The target is acidic phospholipase A2 Cvv-E6a from Crotalus viridis viridis.

Target sequence: SLVQFETLIMKIAGRSGLLWYSAYGCYCGWGGHGLPQDATDRCCFVHDCCYGKATDCNPKTVSYTYSEENGEIVCGGDNPCGTQICECDKAAAICFRDNIPSYSNKYWLFLPKNCRGDPEPC

Starting binder: NKDLKKEVERLVKLFFEEFKTLSKEEKEKALILVSEFLMQLIKNRGDFPKEVIEGVAVLVELFKKEVAK

The predicted pose of the binder on its target:
């Protein structure tokens, strides 16, 4: 669920997803088009693609199961679609963490009109 | 859902603590961002738990008070 995604971003990347990743570049937030602007925006592009592959549940509302083992988030439970979404969210949070050094405030609150070009296929 | 409400309340506290570390310009921008997020949740309230919408509304109020200082 959206609440669980926020929790994973906080746990893995040490940042609020709402504050830093809900209106970033061309793909972080509500919808997307154009070319991803940087590595962080590409994390969101891949995450959007990942959600698109999970057709049996609503990614924003499905509640999934995970555990924490040796500092790692481990997805798994009774709901296969929920597990797919958990893996999407985990991967995105790790991607955000790994790309914090290149995160640029010029893409924070980026205007959708500046998102141009033909998007890459998933 | 009592478990969801507790988790949302925990996240709201964490978000507000992070917000307080922002510059004045960043705080003003973040207030606009969360206010628009709340409006989107309200527009789509059938798709989101009541606890989430209420939590973001609390967050908007906290941000408003902090910016007014």
């Amino acid at each position: 669920s959206l609440v669980q995604f926020e929790t994973l971003i906080m746990k893995i990347a040490g940042r609020s997803g709402l504050l830093w990743y809900s209106a970033y570049g061309c793909y972080c937030g509500w919808g997307g088009h154009g070319l991803p602007q940087d590595a962080t925006d590409r994390c969101c592009f891949v995450h959007d693609c990942c959600y698109g592959k999970a057709t049996d549940c609503n990614p924003k509302t499905v509640s999934y199961t995970y555990s924490e083992e040796n500092g790692e988030i481990v997805c798994g439970g009774d709901n296969p679609c929920g597990t797919q979404i958990c893996e999407c969210d985990k991967a995105a949070a790790i991607c955000f963490r790994d790309n914090i050094p290149s995160y640029s405030n010029k893409y924070w609150l980026f205007l959708p009109k500046n998102c141009r070009g033909d998007p890459e296929p998933c | 859902n009592k478990d969801l409400k507790k988790e949302v309340e925990r996240l709201v506290k964490l978000f507000f603590e992070e917000f307080k570390t922002l510059s004045k310009e960043e705080k003003e921008k973040a207030l606009i961002l969360v206010s628009e997020f709340l409006m989107q949740l309200i527009k789509n309230r059938g798709d989101f738990p009541k606890e989430v919408i209420e939590g973001v509304a609390v967050l908007v109020e906290l941000f408003k008070k902090e910016v007014a200082k």

All structures here, and whether each edit helps or hurts binding, are computed predictions that no measurement has confirmed.

What does A30V+F37L do to the starting binder, our first baseline? On its second helix, A30 grazes target L19 and W108, while F37 rests against target L18 and W30.

Prediction: The variant comes out behind, with no reliable pose. Leucine may cover less of that hydrophobic patch than phenylalanine, though either edit could be responsible.

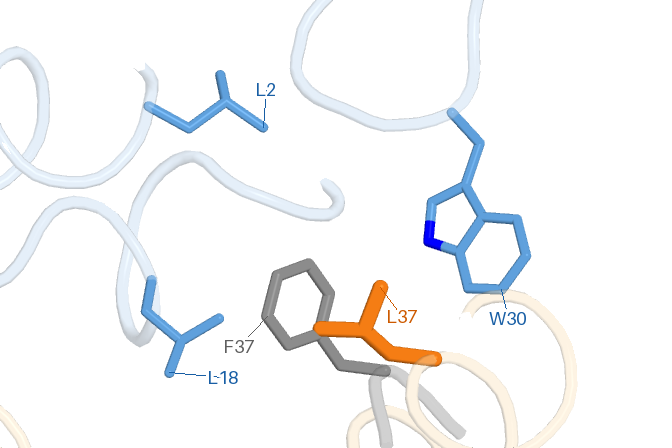
Binder edit F37L, with the old side chain gray, the new one orange, and target L2, L18 and W30 blue. These views use one predicted model apiece and draw its polar contacts as dashes; only those that persist from model to model count as bonds in the text.

How about F15Y+K29R? Binder F15, on the first helix, meets target E6, M10, S16 and L18, while K29, on the second, lies against target W108 and L109.

Prediction: This pair is inferior by the score, and its placement is uncertain. Tyrosine's hydroxyl may be awkward to bury, but its effect cannot be separated from arginine's.

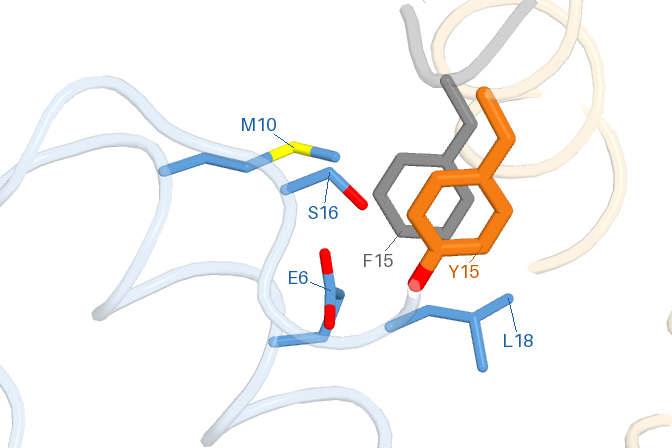
F15Y beside target E6, M10, S16 and L18.

What happens with L11S+L22M? The binder's first-helix L11 skims target V3, E6 and T7, and its loop residue L22 leans on target W20.

Prediction: The variant falls far behind, without a dependable pose. Serine may cost both hydrophobic surface and helix stability, although L22M could contribute.

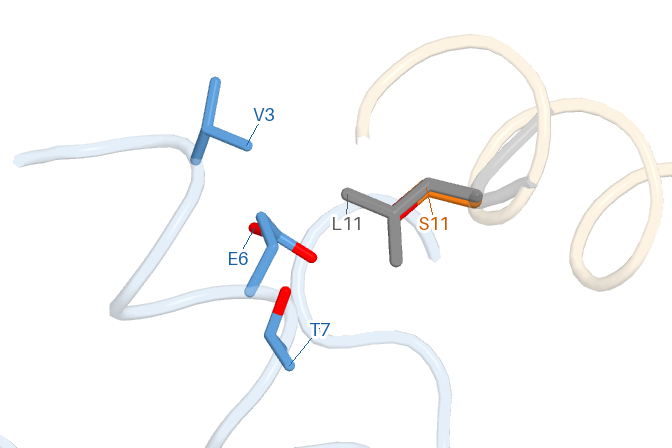
L11S overlaid on the baseline pose, near target V3, E6 and T7.

And L11W+F15Y? These edits enlarge two first-helix residues that both border target E6.

Prediction: They are computed to be strongly unfavorable. No trustworthy complex emerges, so crowding by tryptophan is only a guess.

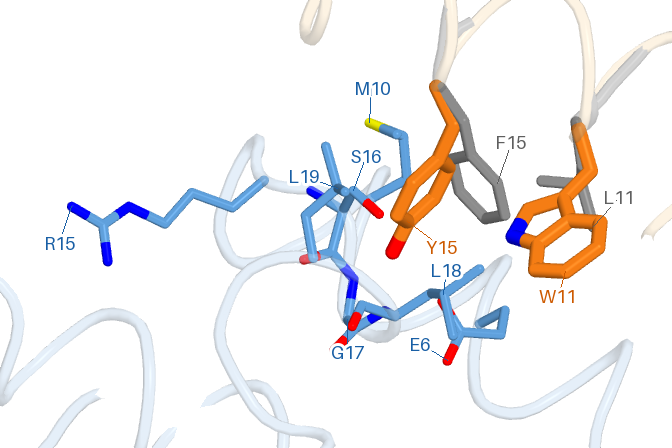
L11W+F15Y overlaid on the baseline pose, with target residues including E6, M10 and L18.

Where does F15Y+E18N land? Close to binder F15 and its contact with target S16, binder E18 touches target L19 and hydrogen-bonds to target W20 and the S16 backbone.

Prediction: It lands far behind, with its binding geometry unresolved. Asparagine may be too short to keep those hydrogen bonds, though F15Y is also present.

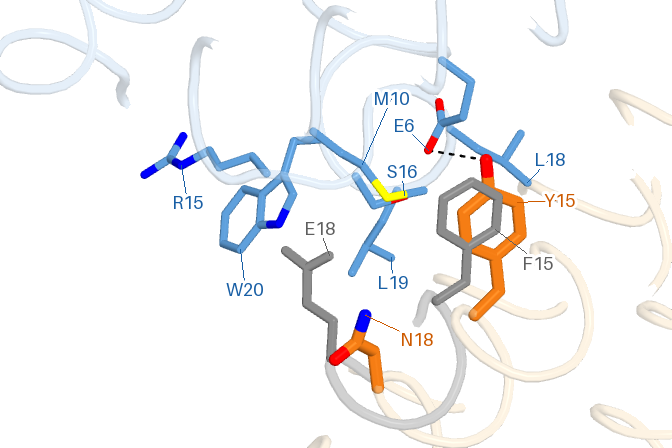
F15Y+E18N among target M10, S16, L19 and W20.

What about E26Q alone? Binder E26, on the second helix, brushes target N105 and W108.

Prediction: E26Q comes out far ahead and becomes the baseline. Q26 settles against target W108, and binder L33 gains contact with target L18. A neutral amide is probably easier than a charged carboxylate to shelter beside an aromatic ring.

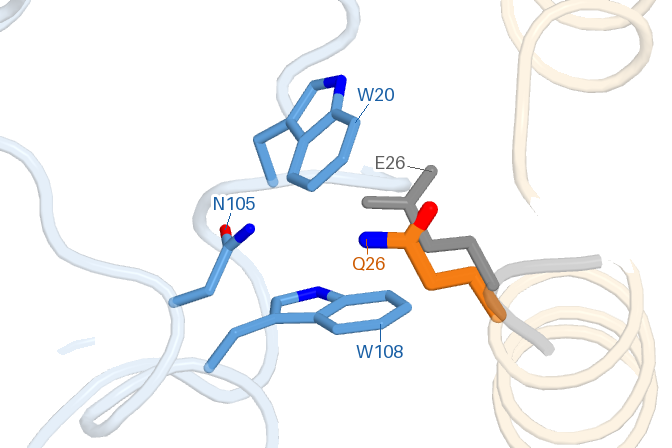
E26Q near target W20, N105 and W108.

How does L33I fare? In the middle of the second helix, binder L33 now touches target L18 and L109.

Prediction: It is superior by the score and joins the baseline. I33 keeps target L109 and trades L18 for A23 and W108, while binder V8 loses target V3. Branching nearer the backbone may fit this nonpolar surface better.

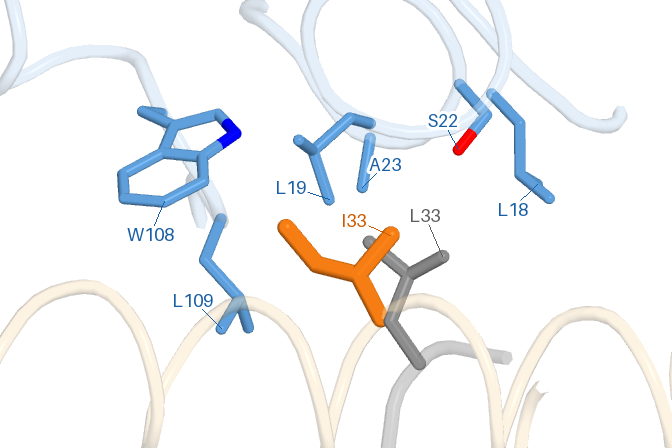
L33I with target L18, A23, W108 and L109.

What does R10K do? Binder R10, on the first helix, only just reaches target T7.

Prediction: The edit is computed to be highly unfavorable. K10 keeps the positive charge but has no consistent target contact, and so small a contact change does not explain the result.

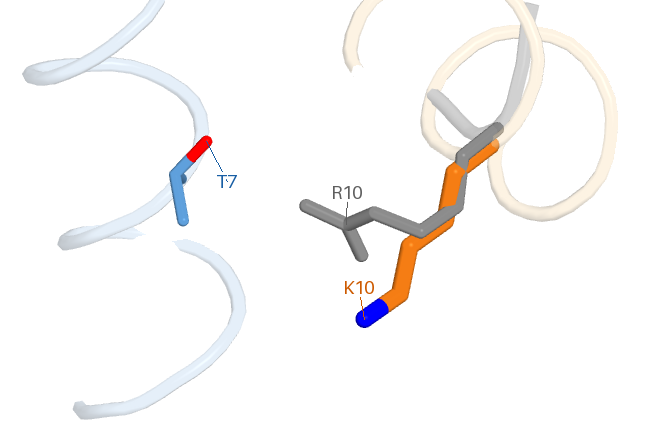
R10K beside target T7.

How does F37M compare? The binder's F37 ring currently sits against target L2, L18 and W30.

Prediction: Methionine comes out far behind and yields no reliable pose. This lone edit suggests that the patch prefers a rigid, flat ring to a flexible hydrophobic chain.

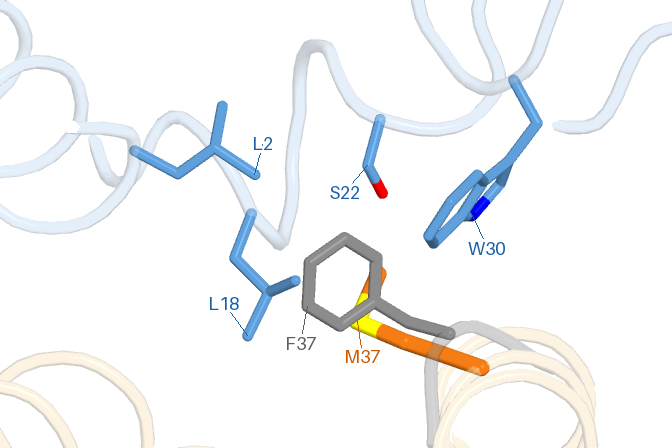
F37M with target L2, L18, S22 and W30.

What follows from A30Y+L59F? Binder A30 now contacts target W108, and L59, on the third helix, grazes target L18.

Prediction: The variant is greatly inferior by the score. Y30 hydrogen-bonds to the target's L18 backbone and meets its L19, W108 and L109, while F59 reaches target L18. Other contacts form too, but binder E7 loses its packing against target V3, and binder F15 loses target E6 and M10. The added bulk may displace the first helix.

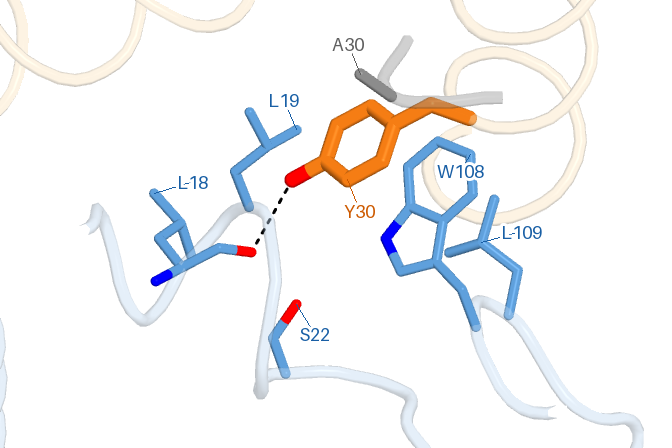
A30Y among target L18, L19, W108 and L109.

And L11F by itself? Binder L11 still makes only glancing contact with target V3, E6 and T7.

Prediction: It finishes far behind, with no credible placement. Together with the serine and tryptophan variants, this hints that the position suits a medium-sized hydrophobic residue.

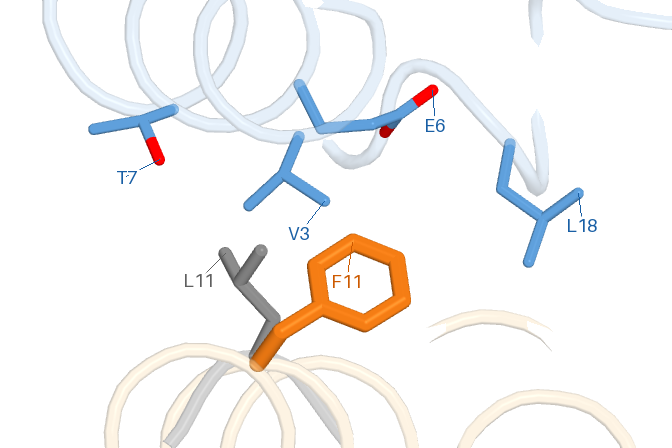
L11F overlaid on the baseline pose, near target V3, E6, T7 and L18.

What comes of R10S+F37W? Binder R10 brushes target T7, while F37 covers target L2, L18 and W30.

Prediction: The pair is computed to be very unfavorable. W37 keeps target L18 and W30, loses L2 and hydrogen-bonds to S22, while S10 has no lasting contact. Binder V8 and L11 also gain contacts, so the interface offers no clear explanation. Given R10K, losing arginine could be the cause.

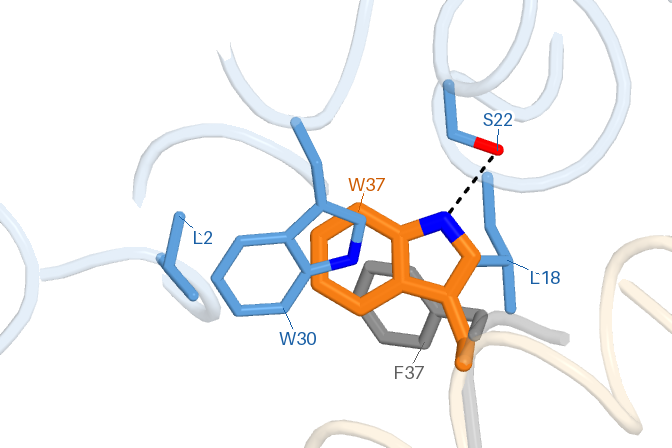
F37W beside target L2, L18, S22 and W30.

How about F15Y+A30F? Binder F15 meets target E6, M10, S16 and L18, and A30 sits against target W108.

Prediction: This variant trails by a wide margin and cannot be placed reliably. Binder position 30 may lack room for a ring, though neither edit is tested alone.

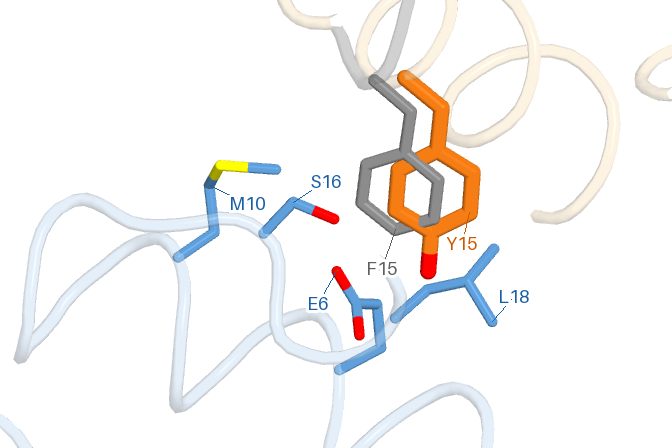
F15Y facing target E6, M10, S16 and L18.

What is the effect of E18P+Q40E? Binder E18 hydrogen-bonds to target S16 and W20, while second-helix Q40 lies against target W30.

Prediction: By the score it is far inferior, and the pose is uncertain. Proline cannot make glutamate's hydrogen bonds and may distort the helix; a charge beside target W30 could also hurt.

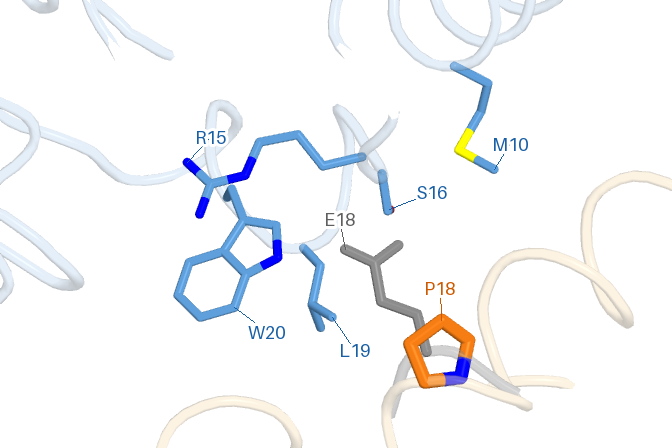
E18P overlaid on the baseline pose, near target R15, S16, L19 and W20.

Where does K29W rank? Binder K29 stretches along target W108 and L109.

Prediction: It ranks far behind, with no dependable complex. Lysine's slender, flexible chain may fit where a broad ring cannot.

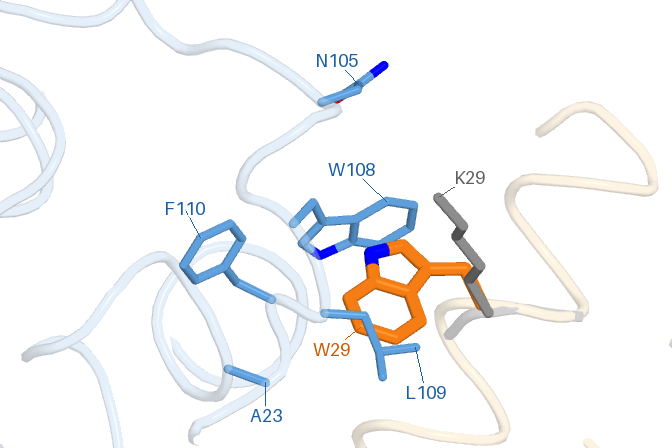
K29W overlaid on the baseline pose, with target N105, W108 and L109.

What about Q40W? Binder Q40's packing partner is target W30.

Prediction: The edit is computed to be sharply unfavorable. Tryptophan may be too bulky here, but there is no trustworthy pose to show it.

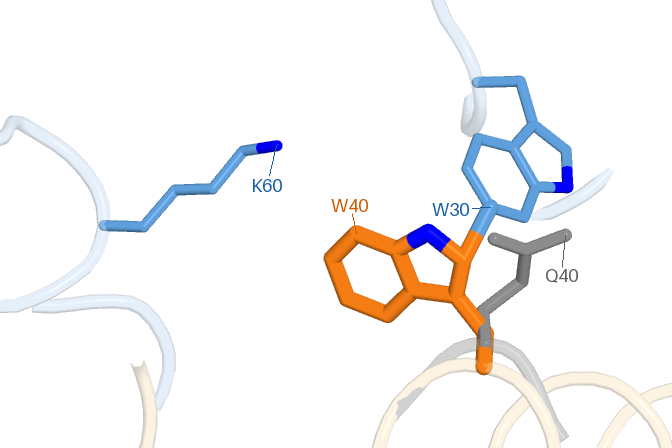
Q40W near target W30 and K60.

How does F15I+L22F fare? Binder F15 touches target E6, M10, S16 and L18, while L22 rests on target W20.

Prediction: The pair comes out far ahead and is kept. I15 contacts target E6, M10 and L19, and F22 spans target L19, W20 and W108. Binder L11 now presses against target V3, E6 and M10. The smaller I15 may let the first helix settle closer while F22 bridges the tryptophans, but neither edit can take sole credit.

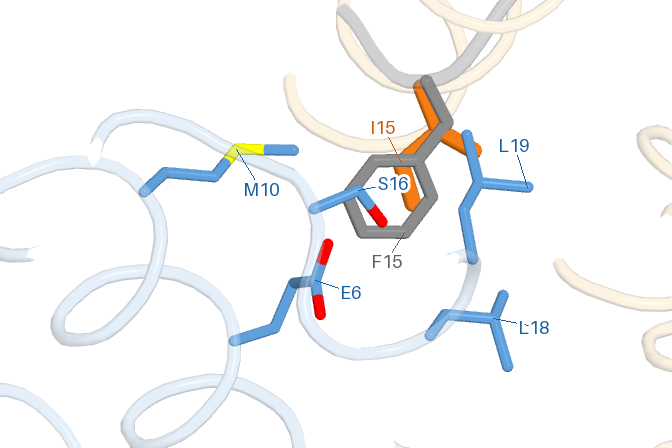
F15I among target E6, M10, S16, L18 and L19.

The best design overall carries F15I+L22F+E26Q+L33I and is far ahead of the start in the prediction, with a confidently modelled interface.

Final binder: NKDLKKEVERLVKLIFEEFKTFSKEQKEKALIIVSEFLMQLIKNRGDFPKEVIEGVAVLVELFKKEVAK

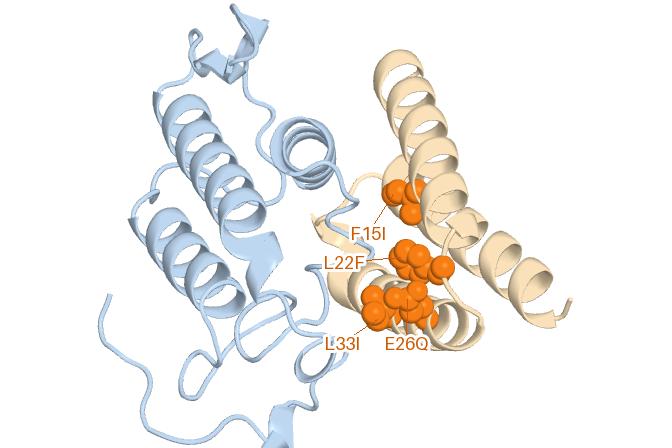
The final complex, with the target pale blue, the binder pale orange and side chains that differ from the start as orange spheres.

So what does this target want from a binder? The predictions favor closely fitted hydrophobic side chains with a few polar anchors. On the binder's first helix, that means medium-sized L11 and I15 against target V3, E6, M10 and L19, with binder E7 hydrogen-bonding to target T7 and binder E18 to target S16 and W20. Arginine is preferred at binder position 10, for unclear reasons.

Around target W108, the favored binder offers aromatic F22, neutral Q26, flexible K29, small A30 and branched I33. At target W30, it keeps the F37 ring and the Q40 amide.

The predictions argue against extra bulk at binder positions 11, 29 and 40, a negative charge at 26 and methionine at 37. Tyrosine at 15, larger residues at 30 and replacements for E18 also look best avoided, although that evidence comes only from paired edits.